The target, a stress-response A/B barrel domain-containing protein from Microbacterium: MAIRHIVLFQLAASDPETRAAHAAEAKERLEALVGVVPGLLELTVSRNAAYEGENHDIVLDALFPDLAALEAYQVHPAHVEAARFVGSVRSGRAAIDLEV

The starting binder, a nanobody: DVQLVESGGGLVQAGGSLRVSCAASGRISSDATFGWFRQAPGKEREFVAAISWSSGSTYYADSVKGRFTISRDSAKNTVYLQMNSLKPEDTAVYYCAADNNGIPPHLMTERVIDYWGQGTQVTVSS

Backbone model:
């Protein structure tokens, strides 16, 4: 059963230019995991387009062939490093995992 | 920017109980996962227990299941490990640990930990 992993992040910086720079770096680091993490089929990071301050700031949308691949990704060293960067710049996180 | 400070370690007789505490300060995410690891002399640090901050869901190593209970007090930003029916094999330095990236408790491994405490010694005499 394929899994679509969707994660919303709120970014911590109050300055819009800094927040945009952090979003861009998060996108770069996370999207680079495709081809590095086995079983990670797709990963995109996109910016929120509306209701700034109400909505989360970015979304990660990733596709895995099964739950085991998602769990391996969560603990993969390359992902851990990218997640540490995101953790350093975010103030909130929410996730949902969907069968597809 | 998260700091973890353990307390409550000490000497206890086999079969006894002890509670260790971990006070967390700084920026704690609602989806953080906290845990306890331990390191016996001459051994690698090993997982003991983990708890999701928001949901309260828990996960335990097989060696402590049924004897240890992890819990949290969100008002005090504190995580506890209640250790009952202690054995000499439980002697170790106990470390509080946190993942601030939403890792489920059952996936807590040393590799994913973002913050470590300094450790508190627990000694179980036979």

The site ran along a helical stretch of the target, from E71 to S88, and on through loop residue R90 to strand residues S91 and R93. The nanobody's CDR3 loop covered the helical part, with I103, L107 and V112 lying against the target's E71, Q74 and V75, and D114 forming a salt bridge with target R84. From CDR1, R27 hydrogen-bonded to the backbone of target R90, while D31 paired with target R90 and R93.

Numbering is sequential along each chain and follows no antibody scheme. All structures and effects on binding described here came from computation, not from experiment.

## Trial 1: S29F and G102L

With S29F in CDR1 and G102L in CDR3, the nanobody ranked about the same as the starting design. The small original residues had only grazed the target, whereas F29 rested against target R90 and S91, and L102 against R93. The added contact brought no net benefit, and the pair was not kept.

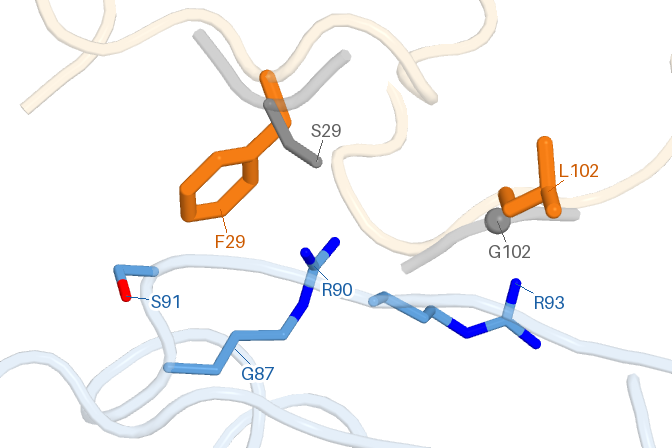
S29F and G102L near target G87, R90, S91 and R93, with old side chains gray, new ones orange and target residues blue. Dashes in these pictures mark polar contacts in a single prediction; only those that persist from model to model count as bonds in the text.

## Trial 2: L107A

L107A made the nanobody far less likely to bind, by the model. The leucine had lain against target E71 and Q74, and with alanine no reliable pose emerged. Even polar residues offer carbon chains to pack against, and alanine was probably too short to reach them.

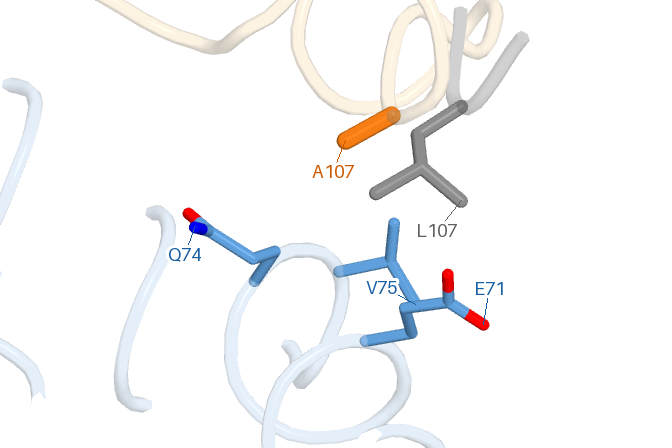
L107A beside target E71, Q74 and V75.

## Trial 3: I113P

The CDR3 substitution I113P ranked worse. The backbone of I113 had hydrogen-bonded to target R84, but proline, which lacks an amide hydrogen and restricts the backbone, made no lasting contact. The loop appeared to shift: binder R111 traded its bond to R84 for contacts with target Q74 and V80, while binder I103 and V112 lost their packing.

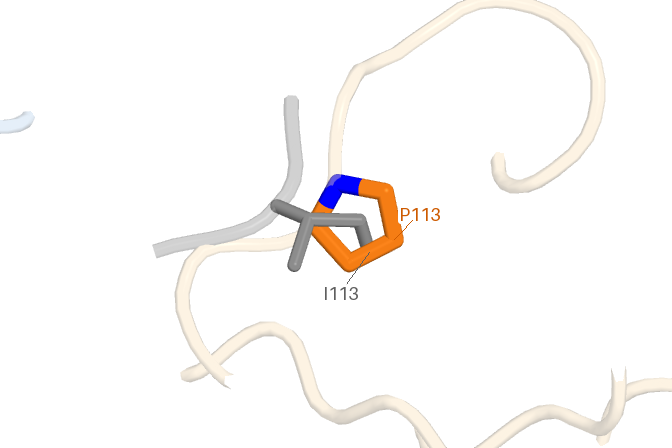
I113P, with no target residue near enough to be drawn.

## Trial 4: D31E

D31E left the ranking essentially unchanged and was not adopted. Glutamate, one carbon longer, still leaned on target R93 but lost the aspartate's salt bridges to R90 and R93. Those exact charge pairs may therefore have mattered less than their prominence suggested.

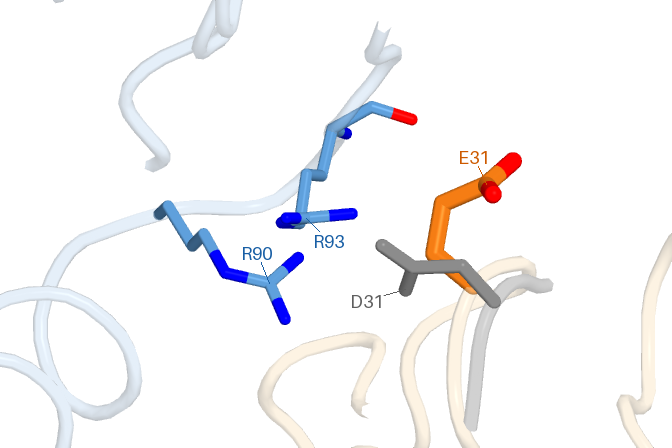
D31E with target R90 and R93.

## Trial 5: V112N

The modelled interface deteriorated sharply with V112N. The binder's valine had made a hydrophobic contact with target V75, and the variant could not be placed with confidence. Asparagine is similar in size but polar, so it was probably a poor partner for this nonpolar spot.

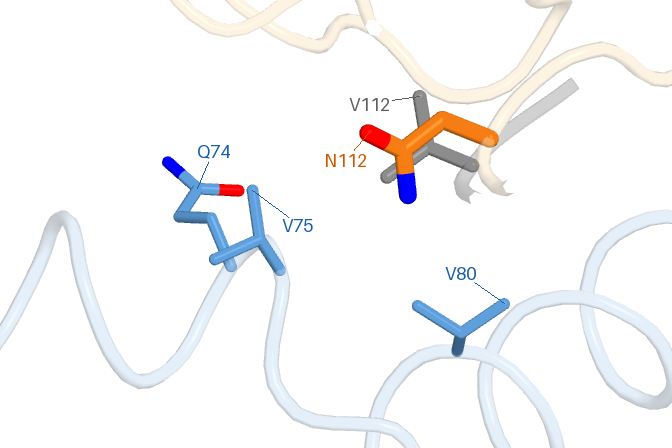
V112N near target Q74, V75 and V80.

## Trial 6: L107M and I113D

Together, L107M and I113D ranked far worse. No dependable pose remained to show what became of the packing on target E71 and Q74 or the backbone bond to R84. The flexible methionine, the new negative charge or both could have been responsible.

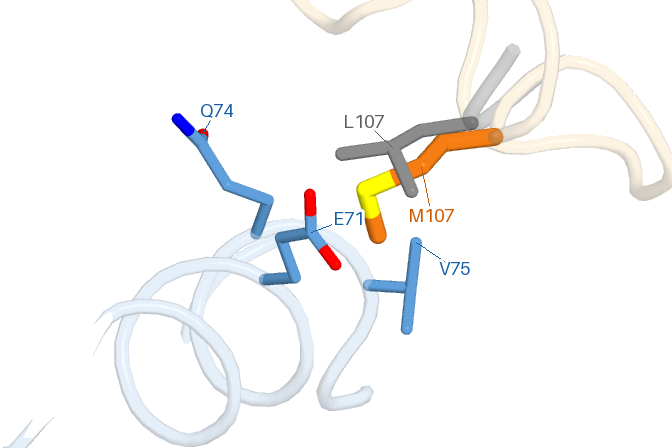
L107M with target E71, Q74 and V75.

## Trial 7: L107P

By the model, L107P left the nanobody much less likely to bind. As with alanine, removing the leucine from target E71 and Q74 left the complex without a trustworthy arrangement. Lost packing could explain both results, and proline may also have distorted the loop.

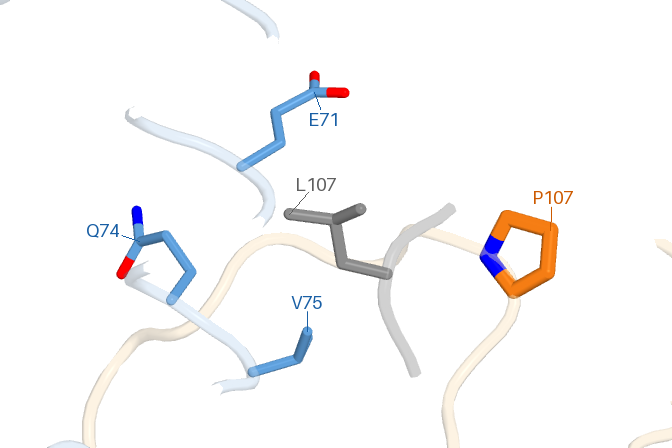
L107P laid onto the earlier design's pose, near target E71, Q74 and V75.

## Trial 8: S29F

On its own, S29F ranked better and became the running best. Where serine had only brushed target R90, the phenyl ring settled against R90 and S91, plausibly covering surface that had gone unused. Comparison with the first trial suggests that G102L had cancelled this gain, which shows how a neutral pair can conceal a useful substitution.

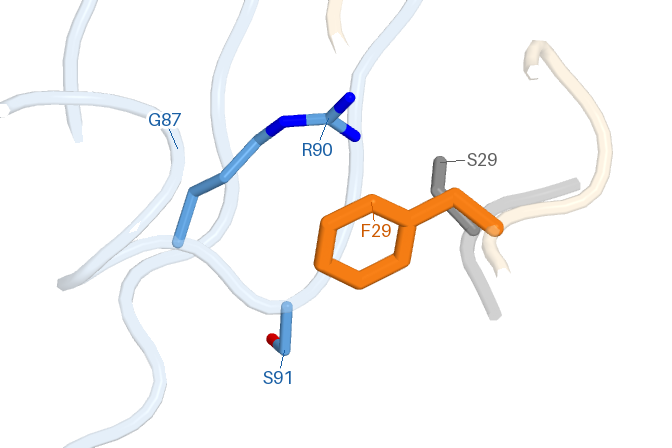
S29F beside target G87, R90 and S91.

## Trial 9: N100Q

N100Q, in CDR3, made no appreciable difference to the ranking, and the running best stood. Both residues bonded to target R90 through their own backbone, which may explain why a longer side chain was tolerated. Binder R27 lost its hydrogen bond to the R90 backbone at no evident net cost.

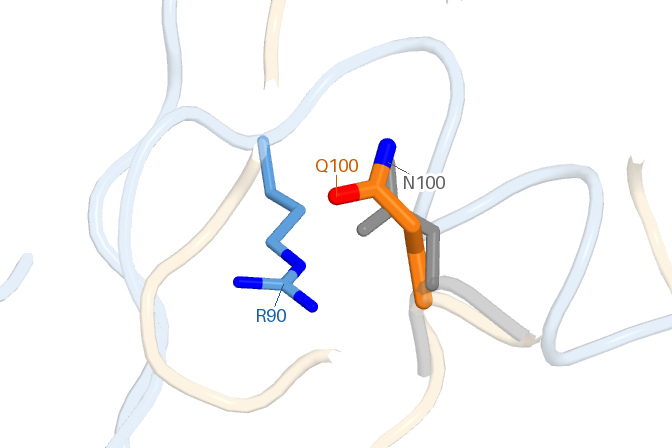
N100Q next to target R90.

## Trial 10: I113M

With I113M, the modelled interface deteriorated. The backbone hydrogen bond to target R84 survived, so the contacts did not explain the decline. One possibility is that isoleucine, which branches close to the backbone, supported the loop's shape better than unbranched methionine.

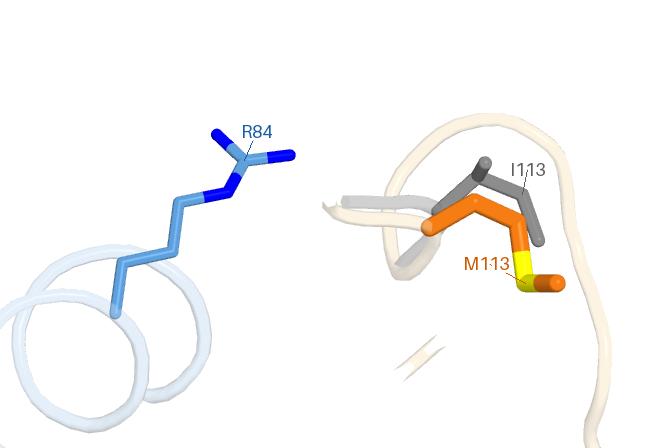
I113M next to target R84.

## Trial 11: R111E

The charge reversal R111E ranked level with the running best and was not carried forward. Glutamate gave up the arginine's packing against target P77 but preserved the backbone bond to R84. Neither the positive charge nor the P77 contact seemed essential at this CDR3 position.

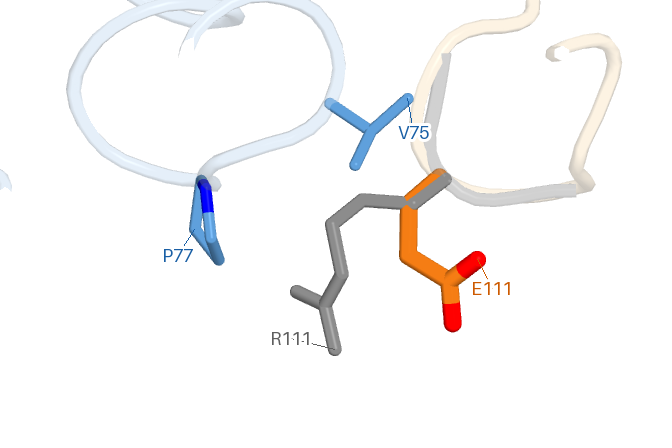
R111E near target V75 and P77.

## Trial 12: R111G and I113V

Combining R111G with I113V made the nanobody more likely to bind, by the model, and both joined S29F in the running best. Each position retained its backbone bond to target R84. The contact with target P77 disappeared, while binder V112 gained packing against target V80. Glycine may have let the loop settle while valine preserved the branching of isoleucine, but neither was tested alone, so the credit belongs to the pair.

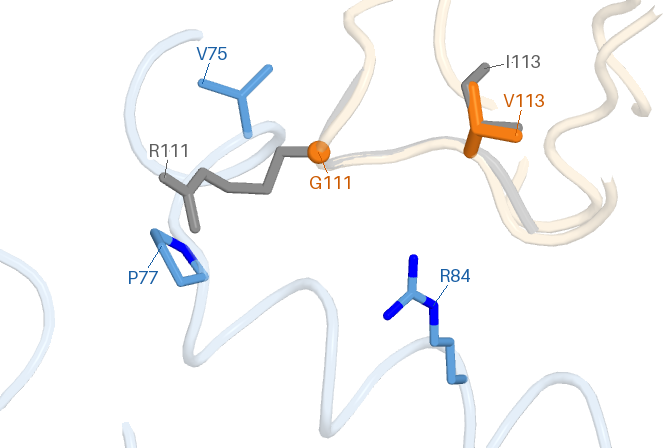
R111G and I113V with target V75, P77 and R84.

## Trial 13: D99N

D99N improved the modelled interface and was added to the running best. Neither residue at this CDR3 position touched the target consistently, and binder V112 lost its recent contact with target V80, so the contacts offered no explanation. Removing a negative charge while keeping nearly the same shape might have favored the loop's bound conformation.

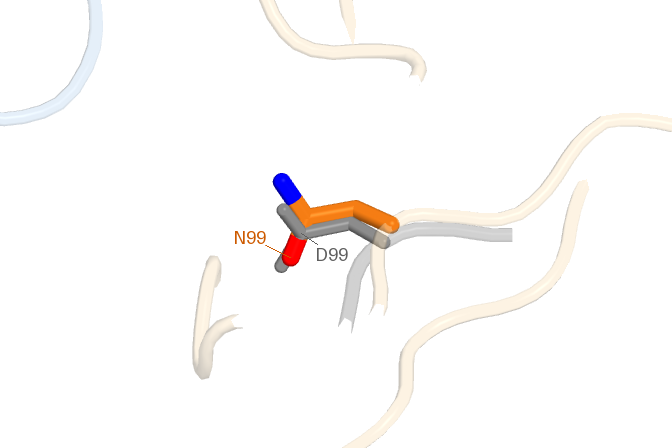
D99N, with no target residue close enough to appear.

## Trial 14: F29Q and L107F

The variant carrying F29Q and L107F ranked far below the running best. F29 had covered target R90 and S91, and L107 target E71 and Q74. With both replaced, no convincing pose was found. A polar amide may have been a poor stand-in for the ring at 29, or phenylalanine too bulky at 107, but the effects could not be separated.

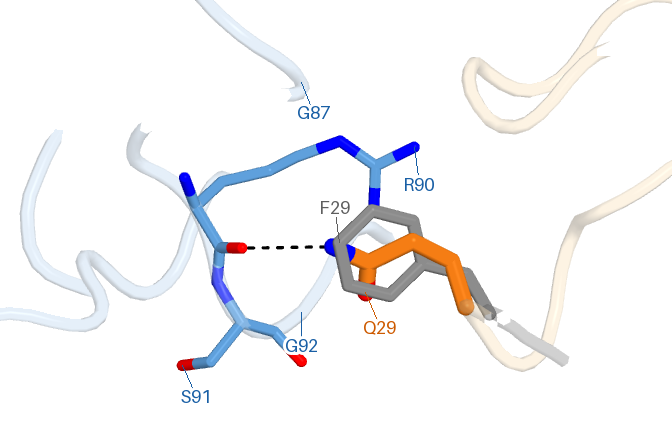
F29Q near target G87, R90, S91 and G92.

## Trial 15: F29S and D31Y

Pairing F29S with D31Y caused the modelled interface to deteriorate severely. Serine lost the ring's packing on target R90 and S91. Tyrosine lay against target R90 and R93 and hydrogen-bonded to R90, as binder N101 now did, but the aspartate's salt bridges were gone. Undoing S29F probably contributed to the decline, leaving the tyrosine's share uncertain.

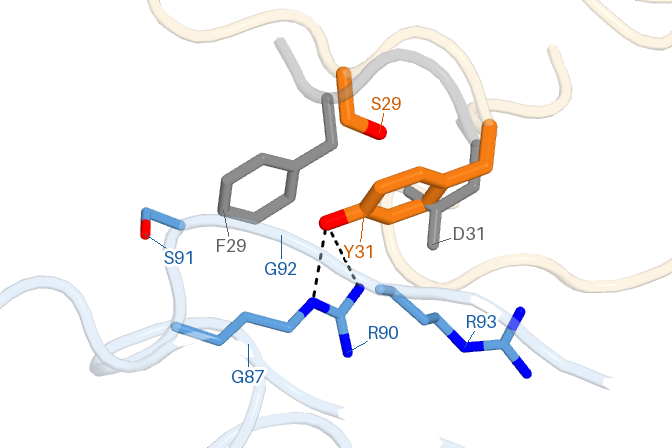
D31Y and F29S among target G87, R90, S91, G92 and R93.

## Trial 16: G102P

G102P ranked far worse. Proline pressed against target R93, which glycine had scarcely reached, but binder D31 lost both its packing and its salt bridge with that arginine. Binder N101 also came away from target A83. The new contact seemed to come at the expense of a more favorable arrangement around it.

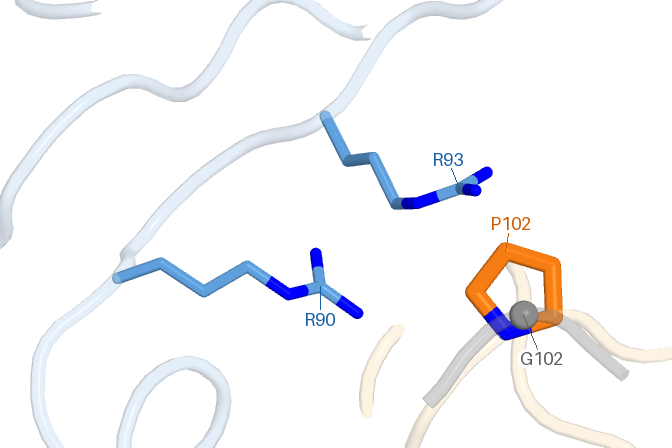
G102P beside target R90 and R93.

## Trial 17: G102D

G102D made binding less likely, according to the model. Despite its complementary charge, aspartate hardly engaged target R93. Binder N101 regained a backbone bond to R93, present in the starting design, but lost target A83, and binder D31 again parted from R93. Taken with leucine and proline, this suggested that position 102 needed the small size or backbone freedom of glycine.

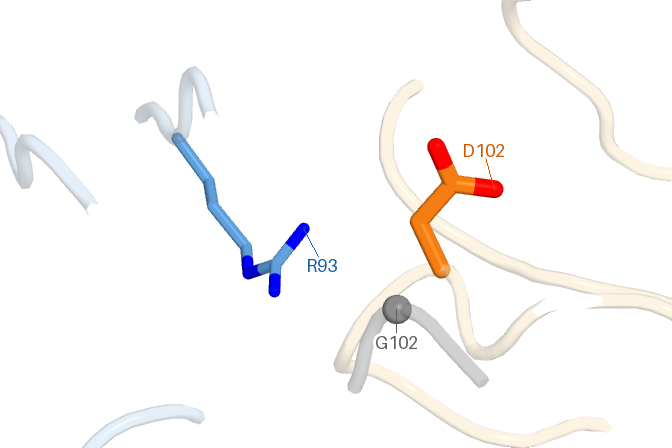
G102D next to target R93.

## Trial 18: R27W

The modelled interface deteriorated with R27W. In the running best, this CDR1 arginine hydrogen-bonded to the backbone of target G87 and R90, whereas tryptophan found no stable contact. A long, flexible side chain rich in hydrogen-bond donors probably suited those backbone carbonyls better than a rigid ring system.

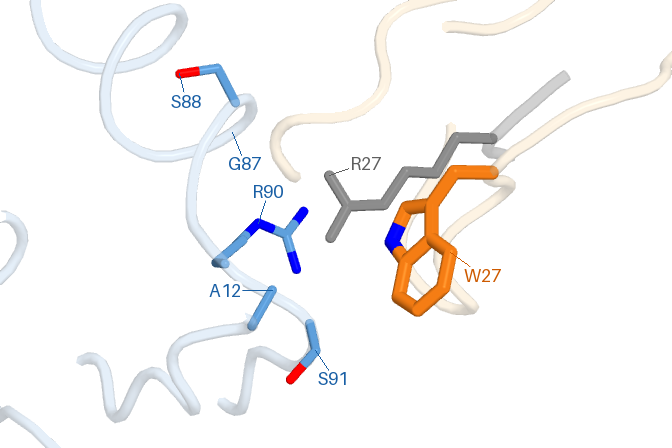
R27W near target A12, G87, S88, R90 and S91.

## Trial 19: R27L and F29L

R27L and F29L together ranked worse. Neither leucine held on to the target, so the bonds to the G87 and R90 backbone vanished along with the ring's packing on R90 and S91. Binder I28 picked up target S91, D31 shifted its packing from target R93 to R90, and N101 bonded to R93. However, the salt bridge from D31 to R93 and the contact of binder I103 with target Q74 were lost. Hydrophobic character alone apparently could not replace the arginine and phenylalanine together.

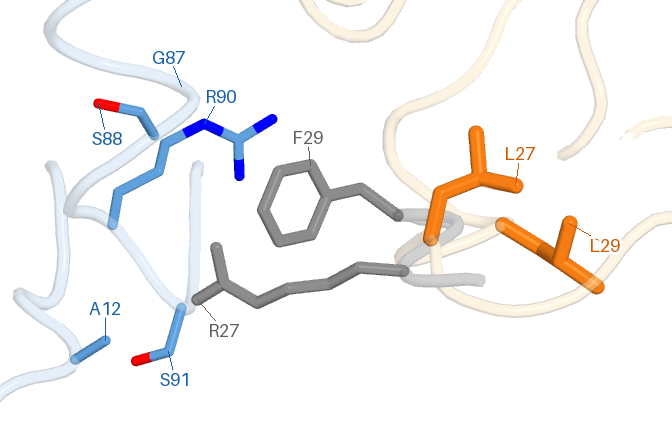
R27L and F29L near target A12, G87, S88, R90 and S91.

## The resulting design

The best design overall carried S29F, D99N, R111G and I113V, and it ranked far better than the start, with a confidently predicted interface.

Its sequence: DVQLVESGGGLVQAGGSLRVSCAASGRIFSDATFGWFRQAPGKEREFVAAISWSSGSTYYADSVKGRFTISRDSAKNTVYLQMNSLKPEDTAVYYCAANNNGIPPHLMTEGVVDYWGQGTQVTVSS

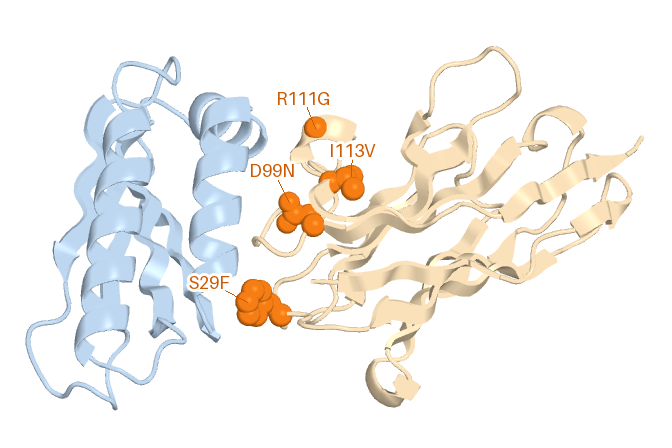
The whole final complex, with the target pale blue, the binder pale orange and the side chains that differ from the start as orange spheres.

On the target's helical face, the predictions favored nonpolar binder side chains: leucine at 107 against E71 and Q74, and valine at 112 against V75. Binder I103 on target Q74, N101 on A83, H106 on E71 and D114 on R84 completed this side, although none was varied. Binder position 113 reached target R84 through its backbone and did best with a branched residue, either isoleucine or, alongside glycine at 111, valine.

Around target R90, S91 and R93, the predictions favored a binder with arginine at 27 to hydrogen-bond to the target's backbone, phenylalanine at 29 for packing, and an acidic residue of either length at 31. They also preferred glycine at 102 and, for reasons the contacts did not reveal, asparagine over aspartate at 99.

The changes to avoid, by the model, were alanine at 107, a polar residue such as asparagine at 112, methionine at 113, tryptophan at 27, proline at 107 or 113, and added side chains at 102, where even a new contact with the target could displace those of its neighbors.